# A nanobody against the mRNA interferase MqsR

The target was the mRNA interferase MqsR from Burkholderiaceae, possibly a single domain of it: MEKRTPHCKLLRIKALIETGKVRLTTSAVVGARQLGFTEREALDVVMSLTDLDFHKSMTTYADHTIWQDVYRPFTVHGDVYLKLTVIDGVLIVSFKER

The starting nanobody, numbered sequentially and not by an antibody scheme, was: QVQLQESGGGLVQPGGSLRLSCSASGSISNFFSLGWYRQALGKQRELVANILPLGTAKYIDSVKGRFTISRDNAKNMVYLQMNSLKPEDTAVYFCNARTLGTRGNRSGEDYWGQGTQVTVSS

Backbone model:
């Protein structure tokens, strides 16, 4: 399923990062490093998102009750595809080159 | 549109300290990078320090251990504490803020202050 509105407000996403309730996927760590970001700098990209960066929200293939918010910011290291998922109060960050 | 205004520059003896402040006319919380640049007479403007939203700071080698950048998002302020000042630190210091890119401007927006003079004279 897809929708054109964020499932989770950026205010909540940023609060989860600030309180350490965040994890990057293994592929996000690799993808960020390939673009020249450290793990912390990848989270700094998420902290600087605005609604103008939002692309779409979609459910996971495995569980249609779990929504993922997709953002496509432009950074100094190139175009980025961010997928942000909140599961049990923990933000899961997927980060790759677009 | 965000406007930046520097303050705290002046004349100081070698070994002295100054604290530069940068006041923003709007919220700084959405900037990817906040920083200080300097330009000495006859030289190109160079990065001195920058700070990212989660507090990671970077410094050029010549100021490491002497300068500290910080930000206060609630007050829309960026600071540069300069200790153990040397004559080679003499320059105009500029506050800078940079956004992420957007569809309409992929390189992002740079915002600059007008600069504040720092003079370290023996």
């Amino acid at each position: 399923m897809e929708k054109r509105t964020p499932h989770c407000k950026l205010l909540r996403i940023k609060a989860l990062i600030e309180t350490g309730k965040v994890r990057l996927t293994t592929s996000a760590v690799v993808g960020a490093r390939q673009l020249g970001f450290t793990e912390r700098e990848a989270l700094d990209v998420v902290m600087s998102l605005t609604d103008l960066d939002f692309h779409k929200s979609m459910t996971t293939y495995a569980d249609h009750t779990i929504w993922q918010d997709v953002y496509r910011p432009f950074t100094v290291h190139g175009d980025v595809y961010l997928k942000l998922t909140v599961i049990d109060g923990v933000l899961i960050v997927s980060f790759k080159e677009r | 549109q965000v406007q930046l205004q520097e303050s705290g520059g002046g004349l100081v003896q070698p070994g002295g300290s100054l604290r530069l402040s940068c006041s923003a006319s709007g919220s700084i919380s959405n900037f990817f990078s906040l920083g200080w640049y300097r330009q000495a007479l006859g030289k190109q403007r160079e990065l001195v320090a920058n700070i990212l939203p989660l507090g990671t700071a970077k410094y050029i080698d010549s100021v490491k251990g002497r300068f500290t950048i910080s930000r206060d998002n609630a007050k829309n302020m960026v600071y540069l504490q300069m200790n153990s000042l040397k004559p080679e630190d003499t320059a105009v210091y500029f506050c800078n803020a940079r956004t992420l890119g957007t569809r309409g401007n992929r390189s992002g927006e740079d915002y600059w202050g007008q600069g504040t003079q720092v003079t370290v004279s023996s």

All structures and outcomes here were computed, so every verdict on binding is a prediction, not a measurement.

## CDR2 and the target's helical face

We began with L54A, L100P and R106Y, and this candidate ranked far lower than the start. The binder's L54 had nestled against target I17, L43, D44 and M47, its backbone hydrogen-bonding to R40 and D44. In CDR3, L100 had rested on target S48 and T75, while R106 lay against target F74 and formed a salt bridge with D79. With all three changed, no reliable pose emerged, and we could not apportion the blame.

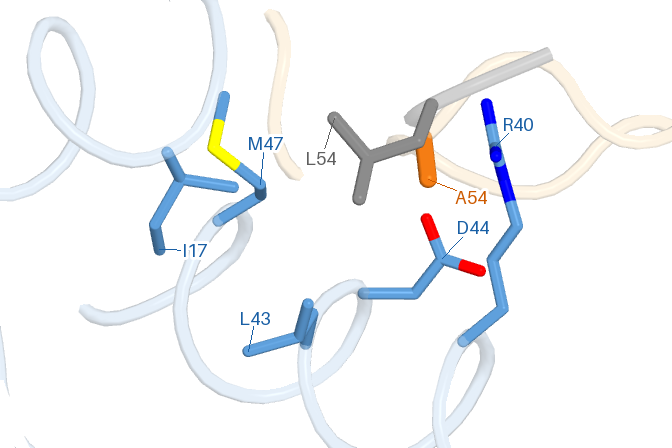
L54A laid onto the earlier pose near target I17, R40, L43, D44 and M47, with the old side chain gray, the new one orange and target residues blue. Throughout, dashed lines are the polar contacts of just the one model drawn; only those that persist from model to model count as bonds in the text.

With P53E and T56K, predicted affinity fell steeply. The binder's P53 had sat against target D44 and M47, and T56 had hydrogen-bonded to target R40. The new complex could not be placed with confidence, but look at the charges: an acid would land near D44 and a base near R40. Repulsion was a plausible cause.

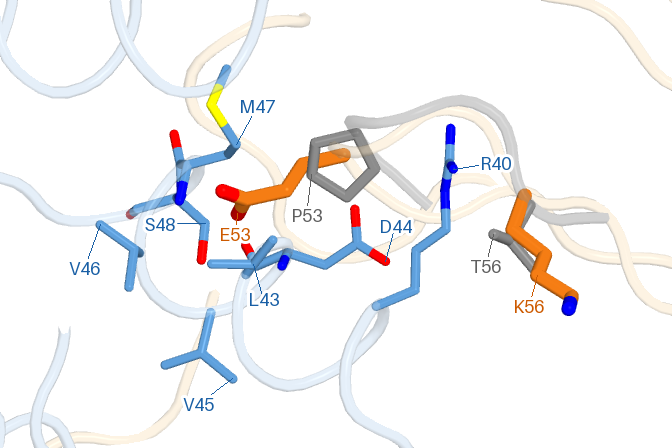
P53E and T56K laid onto the earlier pose, near target R40, D44 and M47.

The pair L52Y and R106E was predicted to be very harmful. The binder's L52 had leaned on target D44, and tyrosine asked for more room there. Glutamate at 106 would face target D79 with a like charge where a salt bridge had been. Either could have been why no dependable pose was found.

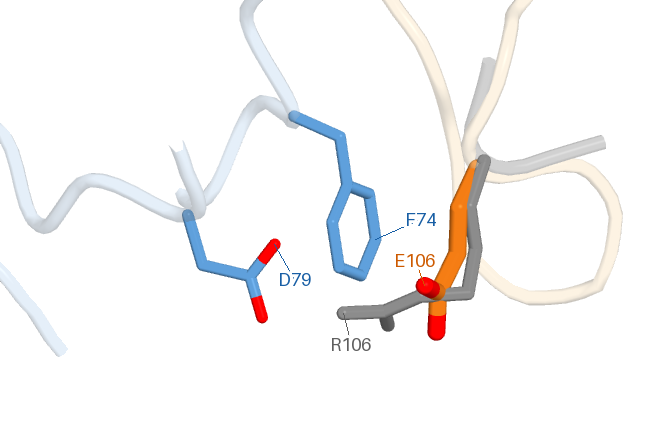
R106E with target F74 and D79.

Next came F32I, P53L and L54R, which also ranked far lower. The binder's F32 had covered target D44, V45 and S48, with P53 and L54 along the same helix. This candidate removed the ring, gave up proline's rigidity and sent a charge toward largely nonpolar side chains. Its pose was too uncertain to separate those effects.

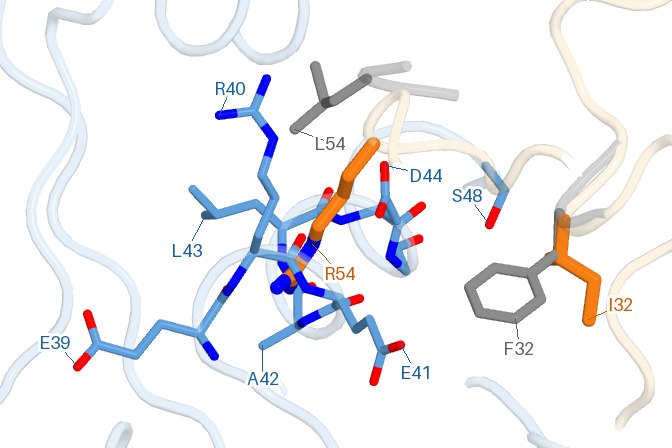
F32I and L54R laid onto the earlier pose, near target R40, L43, D44, V45 and S48.

L52K with L54N was predicted to be strongly deleterious, again without a trustworthy pose. You might expect lysine to suit target D44, which the binder's L52 had touched. But asparagine at 54 offered a polar amide to target I17, L43 and M47, and any benefit from the lysine may have been swamped. The start remained the best design so far.

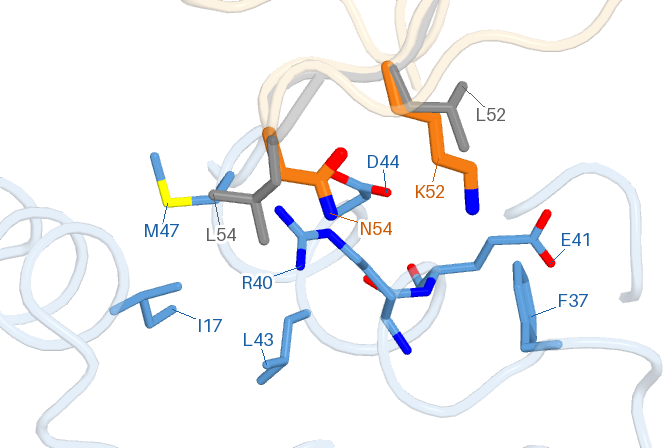
L52K and L54N laid onto the earlier pose, near target I17, E41, L43, D44 and M47.

## CDR1, CDR3 and their neighbors

T102S, a single edit in CDR3, ranked lower. Threonine and serine both merely grazed target F74, so the contacts did not explain the cost of losing a methyl group.

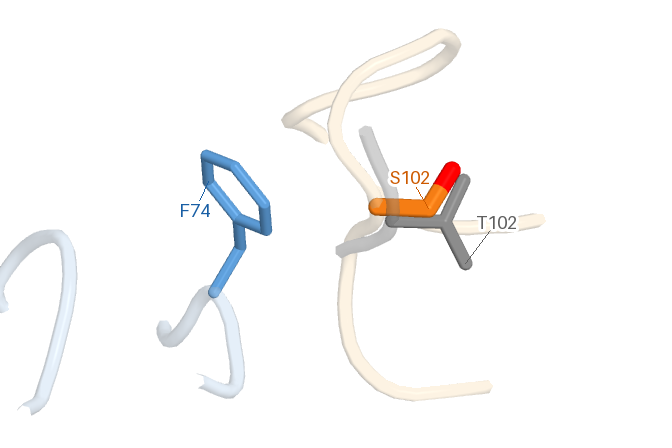
T102S beside target F74.

When we turned to S29K in CDR1, the modelled interface improved. Lysine only brushed target M47, just as serine had, and gained no salt bridge. A longer-range attraction to the target's acidic residues was conceivable, but only an inference. K29 was carried forward in the best design so far.

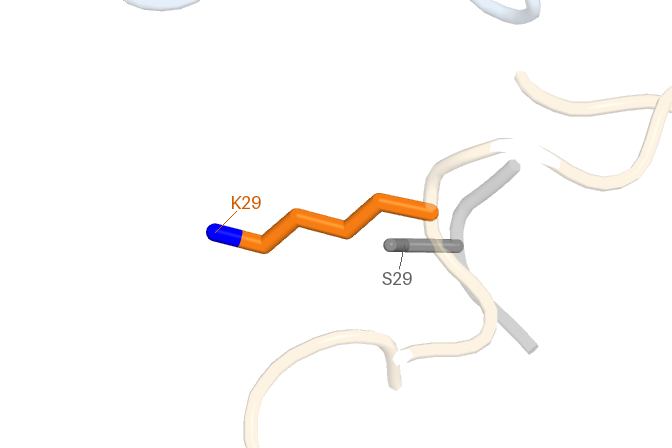
S29K, with no target residue close enough to be drawn.

On that background, F32Y, G55N and G101H made the modelled interface deteriorate sharply. The binder's Y32 still covered target D44, V45 and S48, and position 55 had no stable contact before or after. H101 kept the backbone hydrogen bond to target F74 and added side-chain packing there, while the binder's N30 lost its packing on target T50. That seemed a small change for so large a fall. Replacing two glycines may have strained the loops.

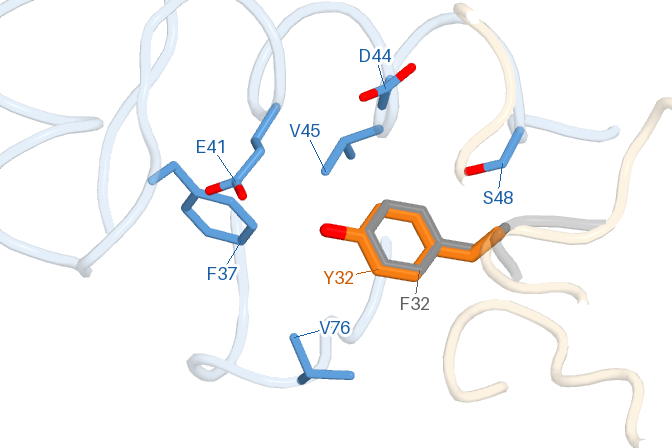
F32Y with target F37, E41, D44, V45, S48 and V76.

The candidate carrying L54Y, K58T and R103K ranked far lower and yielded no credible pose. Tyrosine was perhaps too bulky for leucine's place among target I17, L43 and M47. Threonine could not replace the salt bridge from the binder's K58 to target E41. And lysine at 103 kept the positive charge that had sat near target R72 and R98.

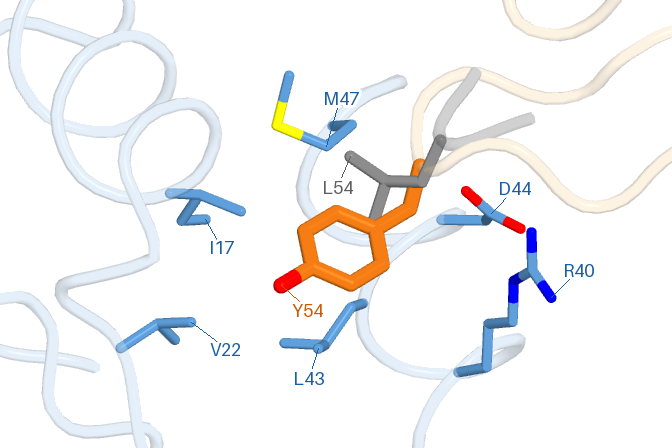
L54Y with target I17, V22, R40, L43, D44 and M47.

Three CDR3 edits, T99S, G104R and S107R, together raised predicted affinity. None of these positions held a lasting contact in either model. The gains appeared next door: the binder's L100 reached target P73, and its T102 settled against target L52. The loop had apparently shifted into a closer fit, though no single edit could take the credit. All three joined K29 in the best design so far.

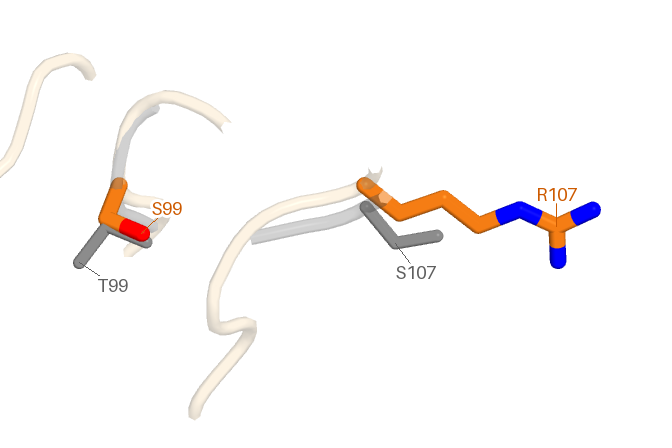
T99S and S107R, with no target residue close enough to be drawn.

## Around target F74, M47 and S48

G101D alone was predicted to be severely harmful. The binder's G101 had made a backbone-to-backbone hydrogen bond with target F74, and with aspartate there the complex had no convincing pose. Glycine lets two main chains approach closely and adopts angles that other residues resist. Either property may have mattered.

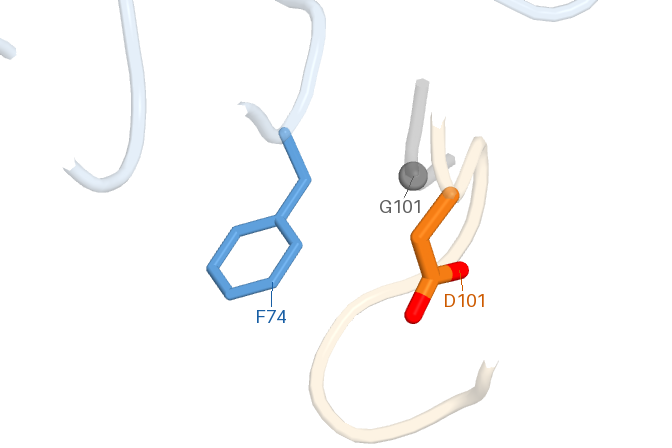
G101D beside target F74.

The gentler edit L54M ranked lower. Methionine kept the packing on target I17, L43, D44 and M47 and the backbone hydrogen bonds to R40 and D44. It lost the packing on R40 that leucine had by then acquired. Since this edit stood alone, it suggested that the site cared about leucine's branched shape as well as its hydrophobicity.

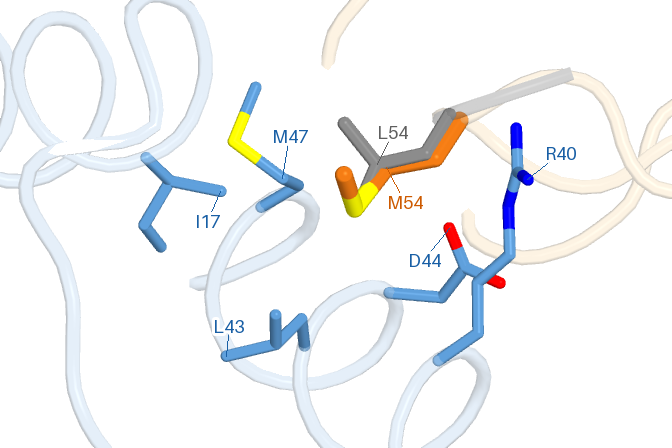
L54M with target I17, R40, L43, D44 and M47.

Predicted affinity also fell with F31L. Both side chains made only glancing contact with target S48, so the interesting changes were elsewhere. The binder's L100 came away from target P73 and T75, and its T102 from target L52. The ring of F31 may therefore have been propping up CDR3.

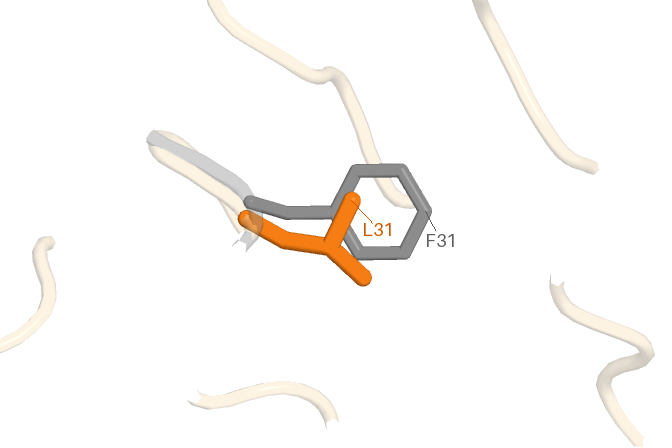
F31L, with no target residue close enough to be drawn.

Combining N30R, L54R and G101D was predicted to be highly deleterious, and left the pose unresolved. The edits disturbed the binder's N30, which had hydrogen-bonded to target K14 and rested on T50, along with L54 on the helix and G101 at target F74. Arginine near K14 risked repulsion, but G101D had already caused a fall of this kind unaided.

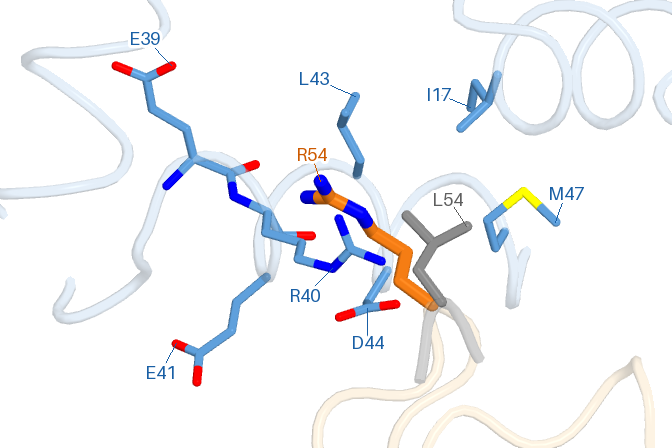
L54R laid onto the earlier pose, near target I17, R40, L43, D44 and M47.

With L100V, G101H and T102F, the modelled interface deteriorated greatly. The shorter valine kept target S48 and T75 but no longer reached V45 or P73. H101 lost the backbone bond to target F74, and F102 gave up target L52. The binder's R106 also came off F74. A new contact between the binder's F32 and target V76 evidently did not make up for this loosening of CDR3.

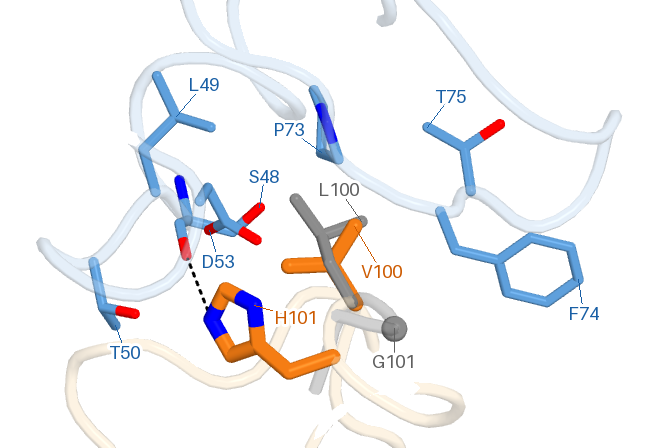
L100V and G101H with target S48, D53, P73, F74 and T75.

F32Y, now on its own, was predicted to be harmful. The ring still lay over target D44, V45 and S48, but the binder's L100 lost target P73. The added hydroxyl perhaps nudged CDR3 aside. This cost was smaller than that of the earlier three-edit candidate, hinting that the glycine edits had contributed there, although the backgrounds differed.

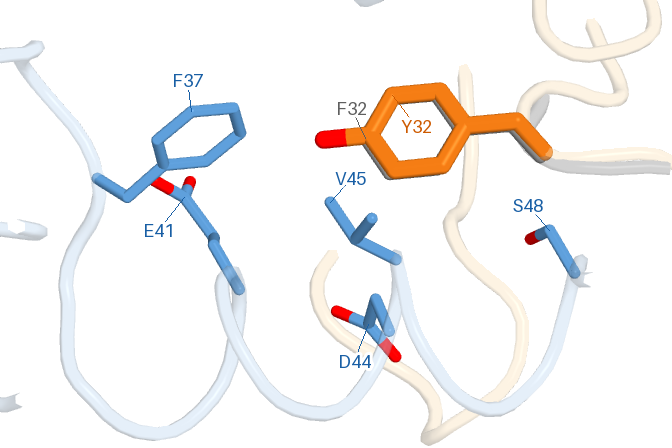
F32Y with target F37, E41, D44, V45 and S48.

## CDR3 and the target's loops

N30Q together with G101N ranked far lower. The longer glutamine lost the hydrogen bond to target K14 and only skimmed S48 and T50. N101 lost the backbone bond to target F74, while the binder's L100 and R106 slipped off target P73 and F74 respectively. Both loops had loosened, so neither edit could be singled out.

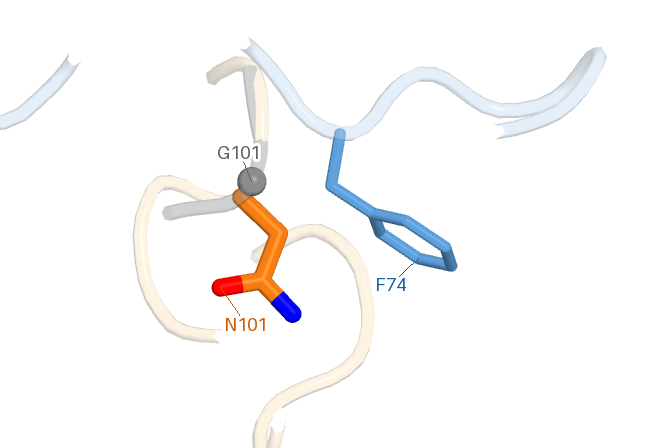
G101N beside target F74.

L52F paired with T102N was predicted to be beneficial. The binder's F52 kept target D44 but dropped a contact that leucine had made with E41, and N102 lay against target L52 as threonine had. The gain showed up at the binder's R103, which now packed on target L52 and hydrogen-bonded to the backbone of target L52 and F54. Arginine is a good donor to backbone carbonyls, and these bonds plausibly explained the improvement, whichever edit enabled them. Both edits entered the best design so far.

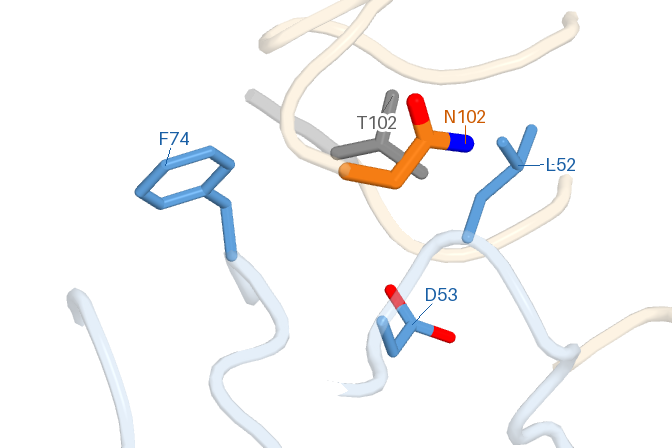
T102N with target L52, D53 and F74.

From there, G101V sent predicted affinity down sharply. Notice that valine kept the backbone bond to target F74 and even packed against that residue. Yet the binder's L100 lost target V45, and its R103 lost both the packing on target L52 and the bond to target F54. A side chain at 101 appeared to displace the surrounding loop even when the local bond survived.

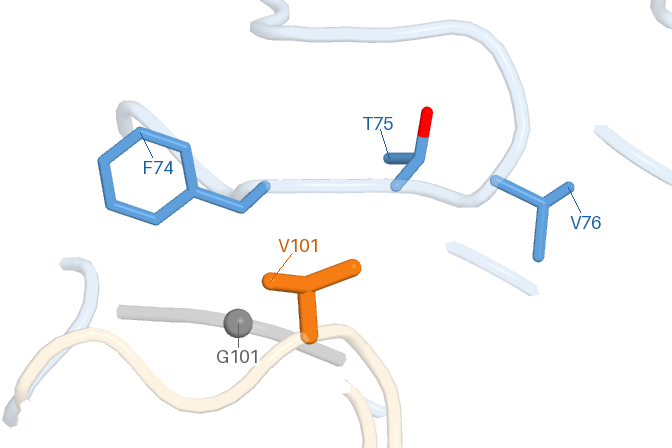
G101V with target F74, T75 and V76.

## What this target wants

The overall best design carried S29K, L52F, T99S, T102N, G104R and S107R. It ranked far higher than the start, and its interface was predicted with confidence.

Its sequence was: QVQLQESGGGLVQPGGSLRLSCSASGSIKNFFSLGWYRQALGKQRELVANIFPLGTAKYIDSVKGRFTISRDNAKNMVYLQMNSLKPEDTAVYFCNARSLGNRRNRRGEDYWGQGTQVTVSS

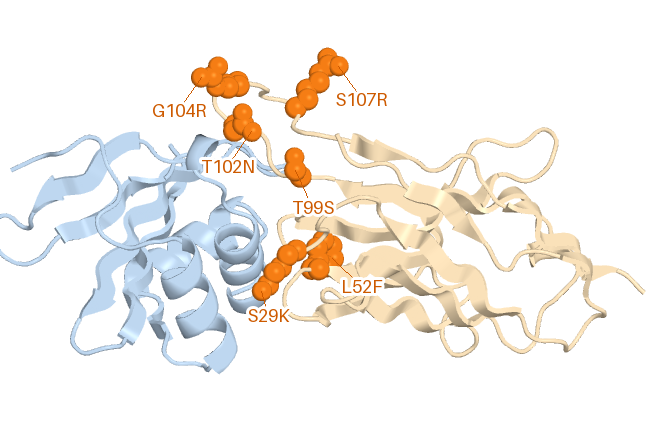
The whole final complex, with the target pale blue, the binder pale orange and side chains that differ from the start as orange spheres.

So what did the predictions favor? On the helical face, they favored closely fitted nonpolar side chains: the binder's L54 among target I17, L43 and M47, P53 and F52 against target D44, and F32 over target V45 and S48. Even methionine at 54 or tyrosine at 32 ranked lower. Polar partners surrounded this core, with the binder's N30 meeting target K14, T56 meeting R40, and K58 meeting E41. These were only edited in combinations, so their individual worth remained uncertain.

In CDR3, the predictions favored glycine at 101 against the backbone of target F74. Every candidate with a side chain there ranked far lower. Beside it, the binder's L100 spanned target V45, S48, P73 and T75, and R106 supplied a long, positive side chain for target F74 and D79. The binder's N102, R103 and R104 gathered on target L52, with R103 bonding to the target's backbone.

The predictions argued against changing L54 or G101, shrinking F31, or setting like charges against target R40, D44 or D79, though that last warning rested on combined edits. The predicted gains came from edits around the core, most visibly where neighboring CDR3 residues drew closer to the target.